A protein surface that mixes aromatic rings with charged side chains poses a chemical problem: a binder has to cover the rings without stripping water from charges it cannot pair. The target here, a DinB family protein from Eubacteriales, offered such a surface across its helices and neighbouring loops.

Target sequence: MNKQQIMELYGYNDWANHKLFEAMSSLEHEEFSRNLGSSFGSMRDTLVHIVGAEELWLSRWRGEQGRTLLKAEDFPDYSTLAEHWYNFQSQMRGFLESLAEEELQEIISYKNIHGNPYSLELWKQMLHVINHSSFHRGQIVTMLRQLKKQPPSCDLVYYYLGKR

Starting minibinder, 86 residues: NLYDQVRRLRFMVAILFWNVKNKRGGSLKELEKKYREFQKASEELEKDVKRLTGDKELIELLDKAEEYLEEIKEMLEELEEEEKKN

Here is the predicted structure of the unmutated complex.
């Protein structure tokens, strides 16, 4: 994959997250936090995991040490999480813009949350983040339907077709 | 660009909507200040979108933000009345 393709997918990822946050702004606090039986229980916890994973991966690519996953208890309110994500997205965008084409093929080592070492090409790690966030957004879409709410239309094809 | 500005405004308005609806995010005075700032920003942005582009989809996105701002205004007026009773 080349830089232009990666930047398009990250533009998609921001677009999809943005639509999801907007759709959830109408939720009652209790609905946002309700355990609906998903992998992380609630929409809140799932969304914290999406944002936290994106931040953790970016910290690895920037060579930052000691970053851990975000904790759901630090984000009891939708608004606190939404503001946190909004401020974060500019950091990811800045990293992508500064990235040189040849860096995508470089093997970047990292340690998982248990301290186990791994190595992969940077572009594969970046693609993993897109896939991981899309997977968990699907869980949130399901939870919105369980609450009888209309989920946003955030499939990749709509982004490429110019939907806003 | 104007598209990014519209999306930013809509996101900020969505946050304010949730805060006012759920009685979170600060004092009534602080929430009213944010409402006034976003209302002014929306009016200015609407003029720029209509004047410079005429993009119907972008105008529709702004119209939805204005709908939320109207709901926010109504909720803030209700909260203000509640405070006056004390």
């Amino acid at each position: 994959m080349n830089k232009q393709q990666i930047m398009e997918l990250y533009g998609y990822n921001d677009w999809a997250n943005h639509k999801l946050f907007e759709a959830m702004s109408s939720l009652e606090h209790e609905e946002f936090s309700r355990n609906l039986g998903s992998s992380f229980g609630s929409m809140r916890d799932t969304l914290v995991h999406i944002v936290g994973a994106e931040e953790l991966w970016l910290s690895r690519w920037r060579g930052e040490q000691g970053r851990t996953l975000l904790k759901a208890e630090d984000f009891p309110d939708y608004s606190t999480l939404a503001e946190h994500w909004y401020n974060f997205q500019s950091q990811m965008r800045g990293f992508l813009e500064s990235l040189a084409e040849e860096e995508l093929q470089e093997i970047i080592s990292y340690k998982n949350i248990h301290g186990n070492p791994y190595s992969l090409e940077l572009w594969k790690q970046m693609l993993h983040v897109i896939n991981h966030s899309s997977f968990h957004r699907g869980q949130i879409v399901t939870m919105l339907r369980q609450l009888k709410k209309q989920p946003p239309s955030c499939d990749l094809v709509y982004y490429y077709l110019g939907k806003r | 660009n104007l598209y990014d500005q519209v999306r930013r405004l809509r996101f900020m308005v969505a946050i304010l909507f949730w805060n006012v609806k759920n009685k979170r995010g600060g004092s009534l005075k602080e929430l009213e200040k944010k409402y006034r700032e976003f209302q002014k920003a929306s009016e200015e942005l609407e003029k720029d979108v209509k004047r410079l582009t005429g993009d119907k989809e972008l105008i529709e996105l702004l119209d939805k933000a204005e709908e939320y701002l109207e709901e926010i205004k109504e909720m803030l007026e209700e909260l203000e009345e509640e405070e006056k009773k004390n």

Nothing here was measured; every structure and outcome was computed.

The binder's first helix lay across the site, with F11 against target H18, F21, A82, W85 and Y86, and W18 against target S25, H29, D77 and Y78. Its third helix reached target R164. Each round mutated the best design so far, called the parent.

In round 1, introducing F11Q and R24K into the binder greatly decreased its predicted affinity. Q11 hydrogen-bonded to target Q89 but gave up the phenyl ring's contacts with F21, A82 and W85, while K24 lost the salt bridge to target D77. A polar amide was probably a poor substitute among aromatic rings, though either mutation could have contributed. The parent stayed.

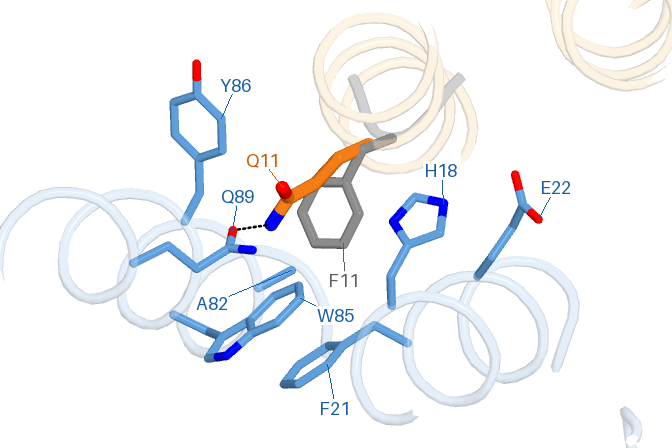
F11Q beside target H18, F21, W85, Y86 and Q89, with the old side chain gray, the new one orange and target residues blue. Dashes in these pictures mark polar contacts in a single prediction; the text goes by what most predictions agree on, which may be fewer bonds.

In round 2, Y3W and F11M likely made the binder neither tighter nor looser in the prediction, and neither was kept. W3 rested on target R164 as the tyrosine had. M11 lost target A82 but still touched H18, F21, W85 and Y86, suggesting that a flexible nonpolar chain could stand in for the ring.

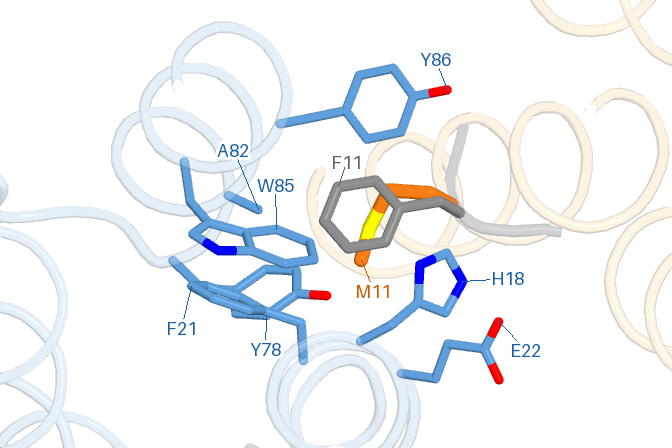
F11M among target H18, F21, A82, W85 and Y86.

Round 3 set the R10F, I15V, R24E and L58I variant against the parent: it was predicted to bind far more weakly and was dropped. No reliable bound arrangement emerged. In the parent, R10 and R24 had paired with target E22 and D77, so removing both positive charges and placing an acid near D77 was a plausible cause.

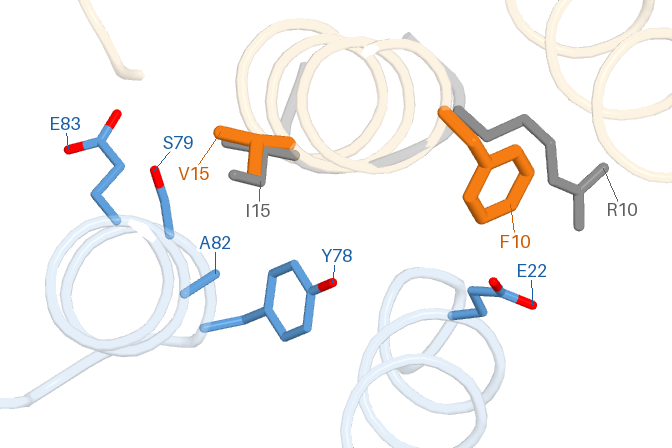
I15V and R10F with target E22, S79, A82 and E83.

Introducing R10L and K21R in round 4 decreased the modelled affinity, so the parent stood. L10 still touched target E22 but could not pair with its charge, whereas R21 preserved the lysine's links to the target's S26 backbone and E28. The lost salt bridge seemed the likelier cost, even though binder K64 picked one up with target E22.

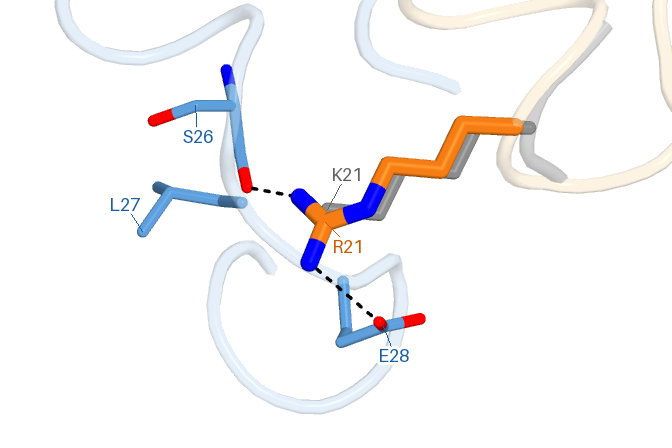
K21R near target S26, L27 and E28.

In round 5, A14W and F17R made for a tighter predicted binder. Alanine had scarcely reached the target, whereas W14 spread over target H18, F21, E22 and S25. R17 kept the contact with target S26 and added packing and a hydrogen bond to S25. Filling vacant space and giving a serine a polar partner may both have helped, despite binder R7 losing target H18. This variant became the parent.

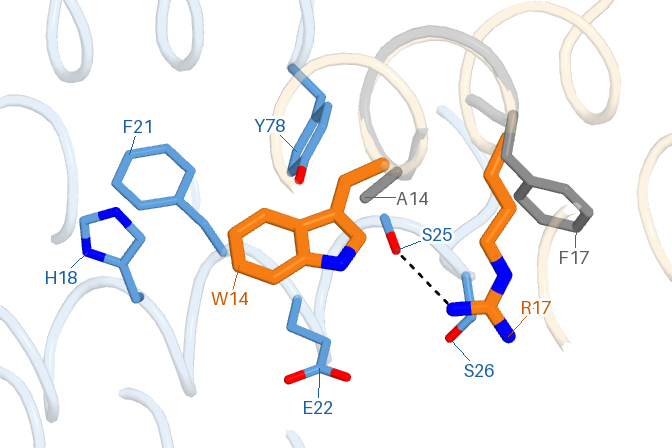
A14W and F17R with target H18, F21, E22, S25 and S26.

Round 6 compared the K21F and Y68H variant with this parent: it was computed to bind more weakly and was discarded. F21 added target E28 to the lysine's contacts with S26 and L27, while H68 kept a hydrogen bond to target E22 but no longer packed against it. A nonpolar ring beside an acid, or the smaller ring at binder position 68, could have been responsible.

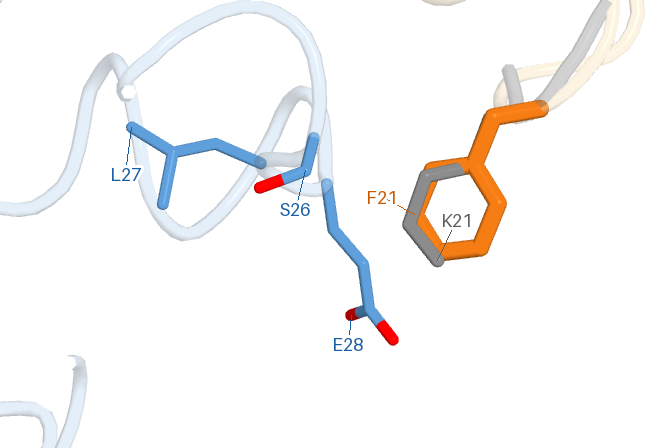
K21F beside target S26, L27 and E28.

Introducing R8L and F11E in round 7 sharply decreased the predicted affinity, and the parent remained. The variant could not be placed on the target with confidence. R8 had leaned on target Y86 and F11 had covered the aromatic patch around it, where burying a carboxylate would presumably have been costly.

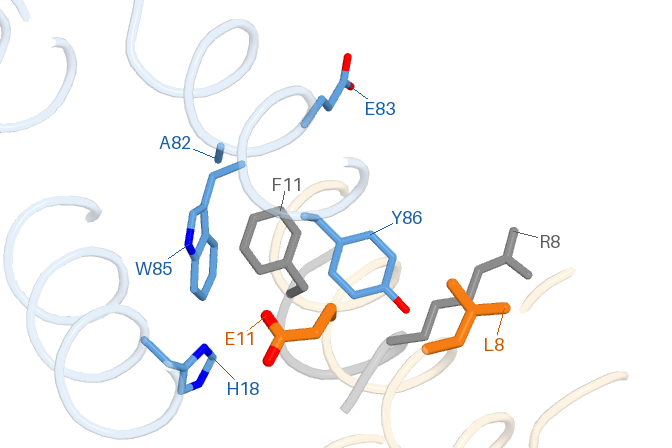
F11E and R8L with target H18, A82, W85 and Y86.

In round 8, F11L, I15V, N19S and E57D left the modelled binding about as tight as the parent's and were not adopted. L11 retained target A82, W85 and Y86, again suggesting that nonpolar bulk was enough. V15 lost target A82 and E83, and S19 lost the hydrogen bond to target S79. A new salt bridge from D57 to target R164 may have offset those losses.

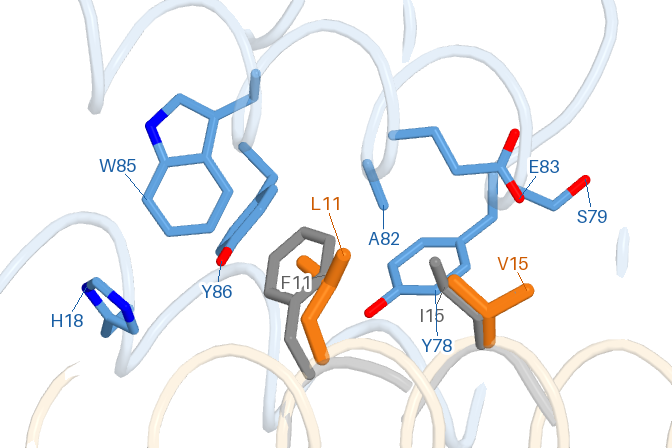
F11L and I15V with target S79, A82, E83, W85 and Y86.

Round 9 set the R7L and R10K variant against the parent: they were predicted to bind about the same, so the parent stayed. Salt bridges to target D14 and E22 disappeared, but so did the close approach of binder R7 to the like-charged target R93. That relief, along with L7 settling on target Y86, perhaps balanced the exchange.

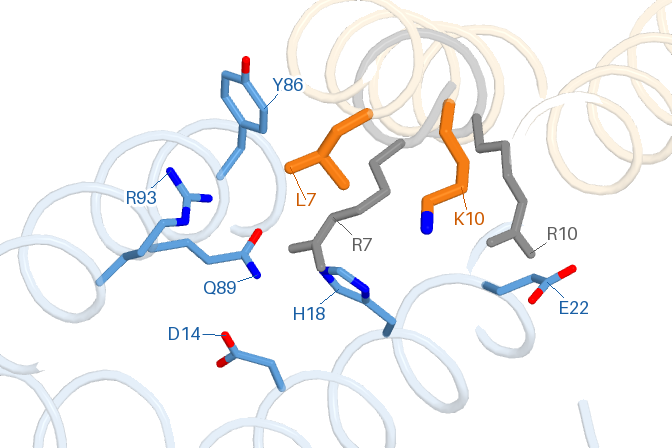
R7L and R10K with target D14, H18, E22, Y86 and R93.

Introducing W14Y, W18T, N19F and L61R in round 10 greatly decreased the computed affinity, and all were dropped. With no trustworthy complex to inspect, only the parent offered clues. Its W18 had spanned a broad patch and hydrogen-bonded to the backbone of target L27, and its N19 had bonded to target S79. Threonine was probably too small for the first role, and phenylalanine lacked a polar group for the second.

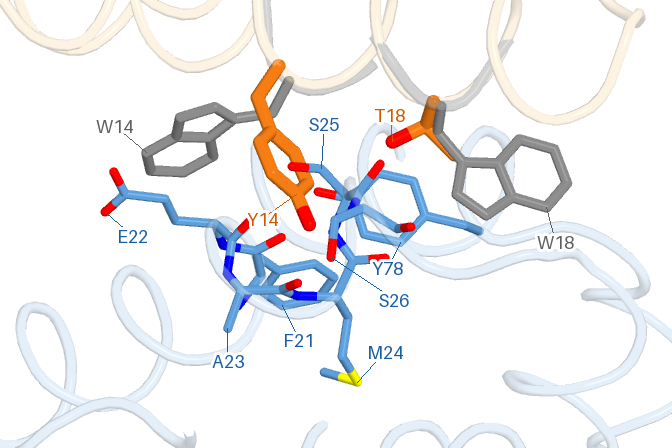
W18T and W14Y, laid onto the parent's pose, near target F21, E22, S25 and Y78.

In round 11, R8Y, R10H, W14L and K64R made the binder far tighter in the prediction. Y8 kept the packing on target Y86 and added a backbone hydrogen bond with it. H10 replaced the salt bridge to target E22 with hydrogen bonds to both H18 and E22, while binder R64 took over pairing with that acid, though it remained near target K19. The smaller L14 kept target E22 and S25 but let go of H18 and F21. The richer polar network plausibly helped, but no single mutation could be credited. All four passed into the new parent.

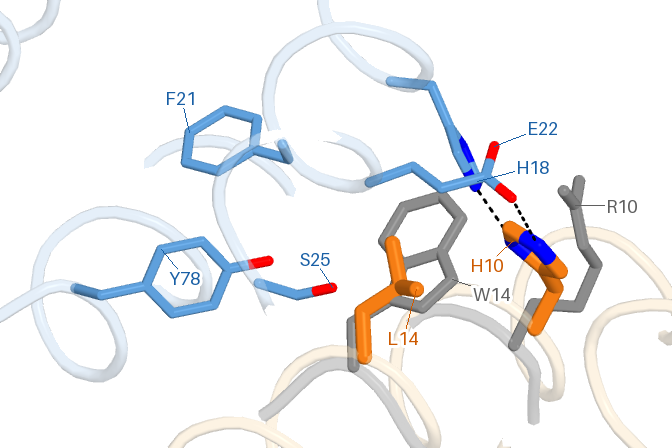
W14L and R10H with target H18, F21, E22 and S25.

Round 12 compared the D4T, Y8R, I15T and R64A variant with that parent: it was expected to bind more weakly and was set aside. T4 and A64 forfeited salt bridges to target R93 and E22, R8 lacked the hydrogen bond with target Y86, and T15 no longer reached target A82 or E83. Any of these losses could have mattered.

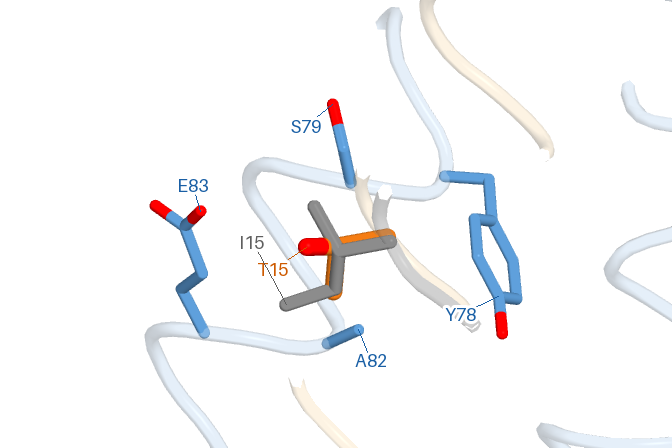
I15T beside target S79, A82 and E83.

Introducing K21R, R24K, E57L and Y68T in round 13 decreased the predicted affinity, leaving the parent in place. The first three largely preserved their contacts, including the salt bridge to target D77. T68, however, lost the tyrosine's packing and hydrogen bond with target E22, and binder H10 and Y8 lost hydrogen bonds to target E22 and Y86. Erosion of these contacts seemed the likeliest explanation.

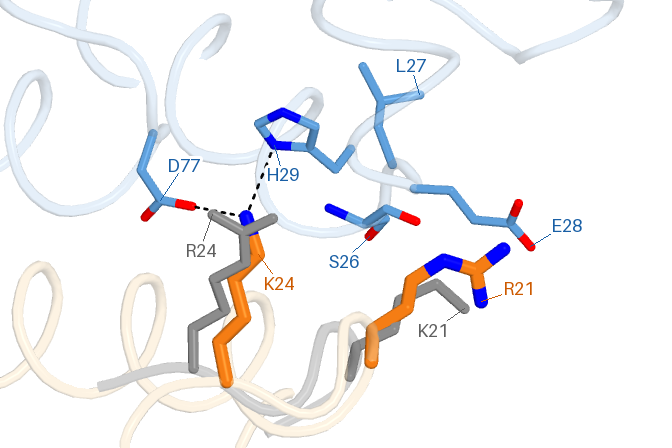
K21R and R24K with target S26, L27, H29 and D77.

In round 14, N1S and L14F made for a looser modelled binder and were not kept. Position 1 had no lasting contact either way. F14 reached target H18 and F21 but left S25, and binder H10 lost its hold on target E22. Since tryptophan had been accommodated alongside R10, the trouble may have been crowding of H10 rather than ring size alone.

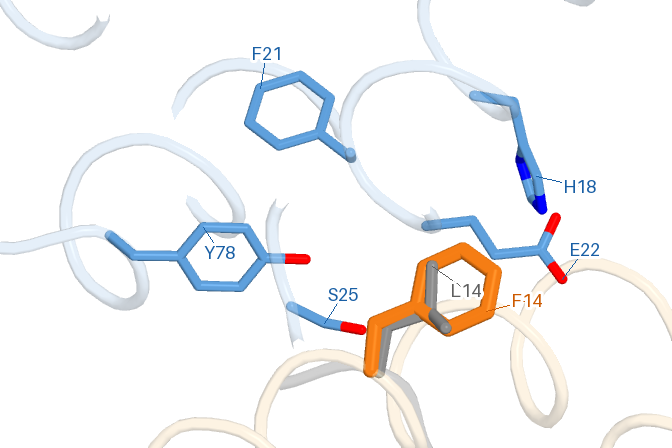
L14F among target H18, F21, E22 and S25.

Round 15 set the R24Q and E57D variant against the parent: their predicted binding was about the same, and the parent was retained. Q24 exchanged the salt bridge to target D77 for a hydrogen bond and packing, suggesting that a neutral polar partner sufficed. D57 left target R164 and only grazed G162 and K163.

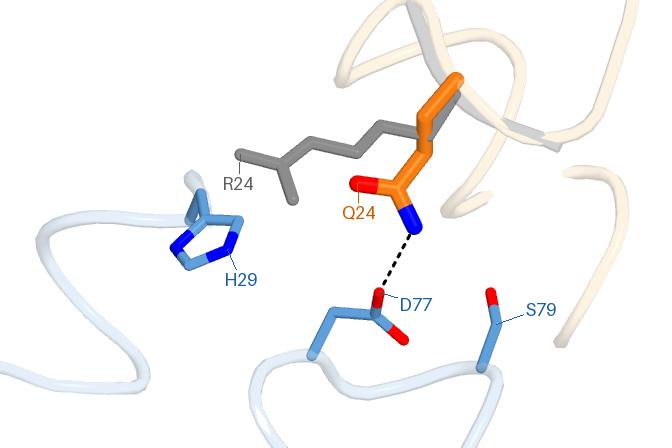
R24Q near target H29, D77 and S79.

The best design was therefore the one from round 11, predicted to bind far more tightly than the start through a confidently modelled interface. It carried R8Y, R10H, A14L, F17R and K64R.

Its sequence: NLYDQVRYLHFMVLILRWNVKNKRGGSLKELEKKYREFQKASEELEKDVKRLTGDKELIELLDRAEEYLEEIKEMLEELEEEEKKN

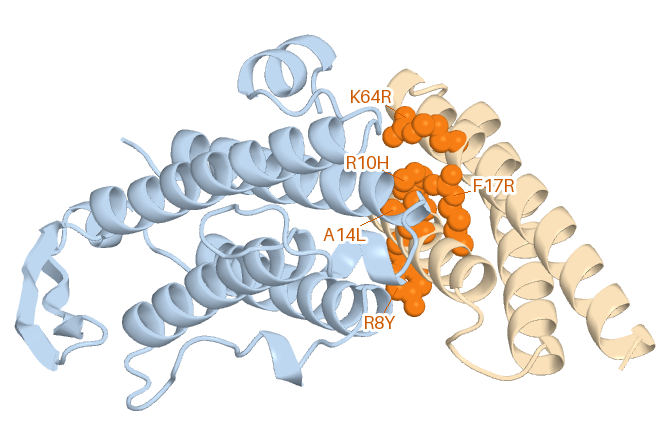
The whole final complex, with the target pale blue, the binder pale orange and side chains that differ from the start as orange spheres.

Overall, the predictions favored a nonpolar centre on the binder's first helix, surrounded by polar partners. Position 11 suited phenylalanine, methionine or leucine against target W85 and Y86, supported by L14, I15 and the broad ring of W18. Around that centre, they favored binder H10, R64 and Y68 converging on target E22, Y8 on target Y86, R17 on target S25, and arginine or glutamine at position 24 facing target D77.

The predictions argued against glutamine or glutamate at binder position 11, an acid facing target D77, a purely nonpolar residue at position 10, phenylalanine at 14 next to H10, and shrinking W18 or Y68. Because mutations always came in groups, each of these preferences remained an inference.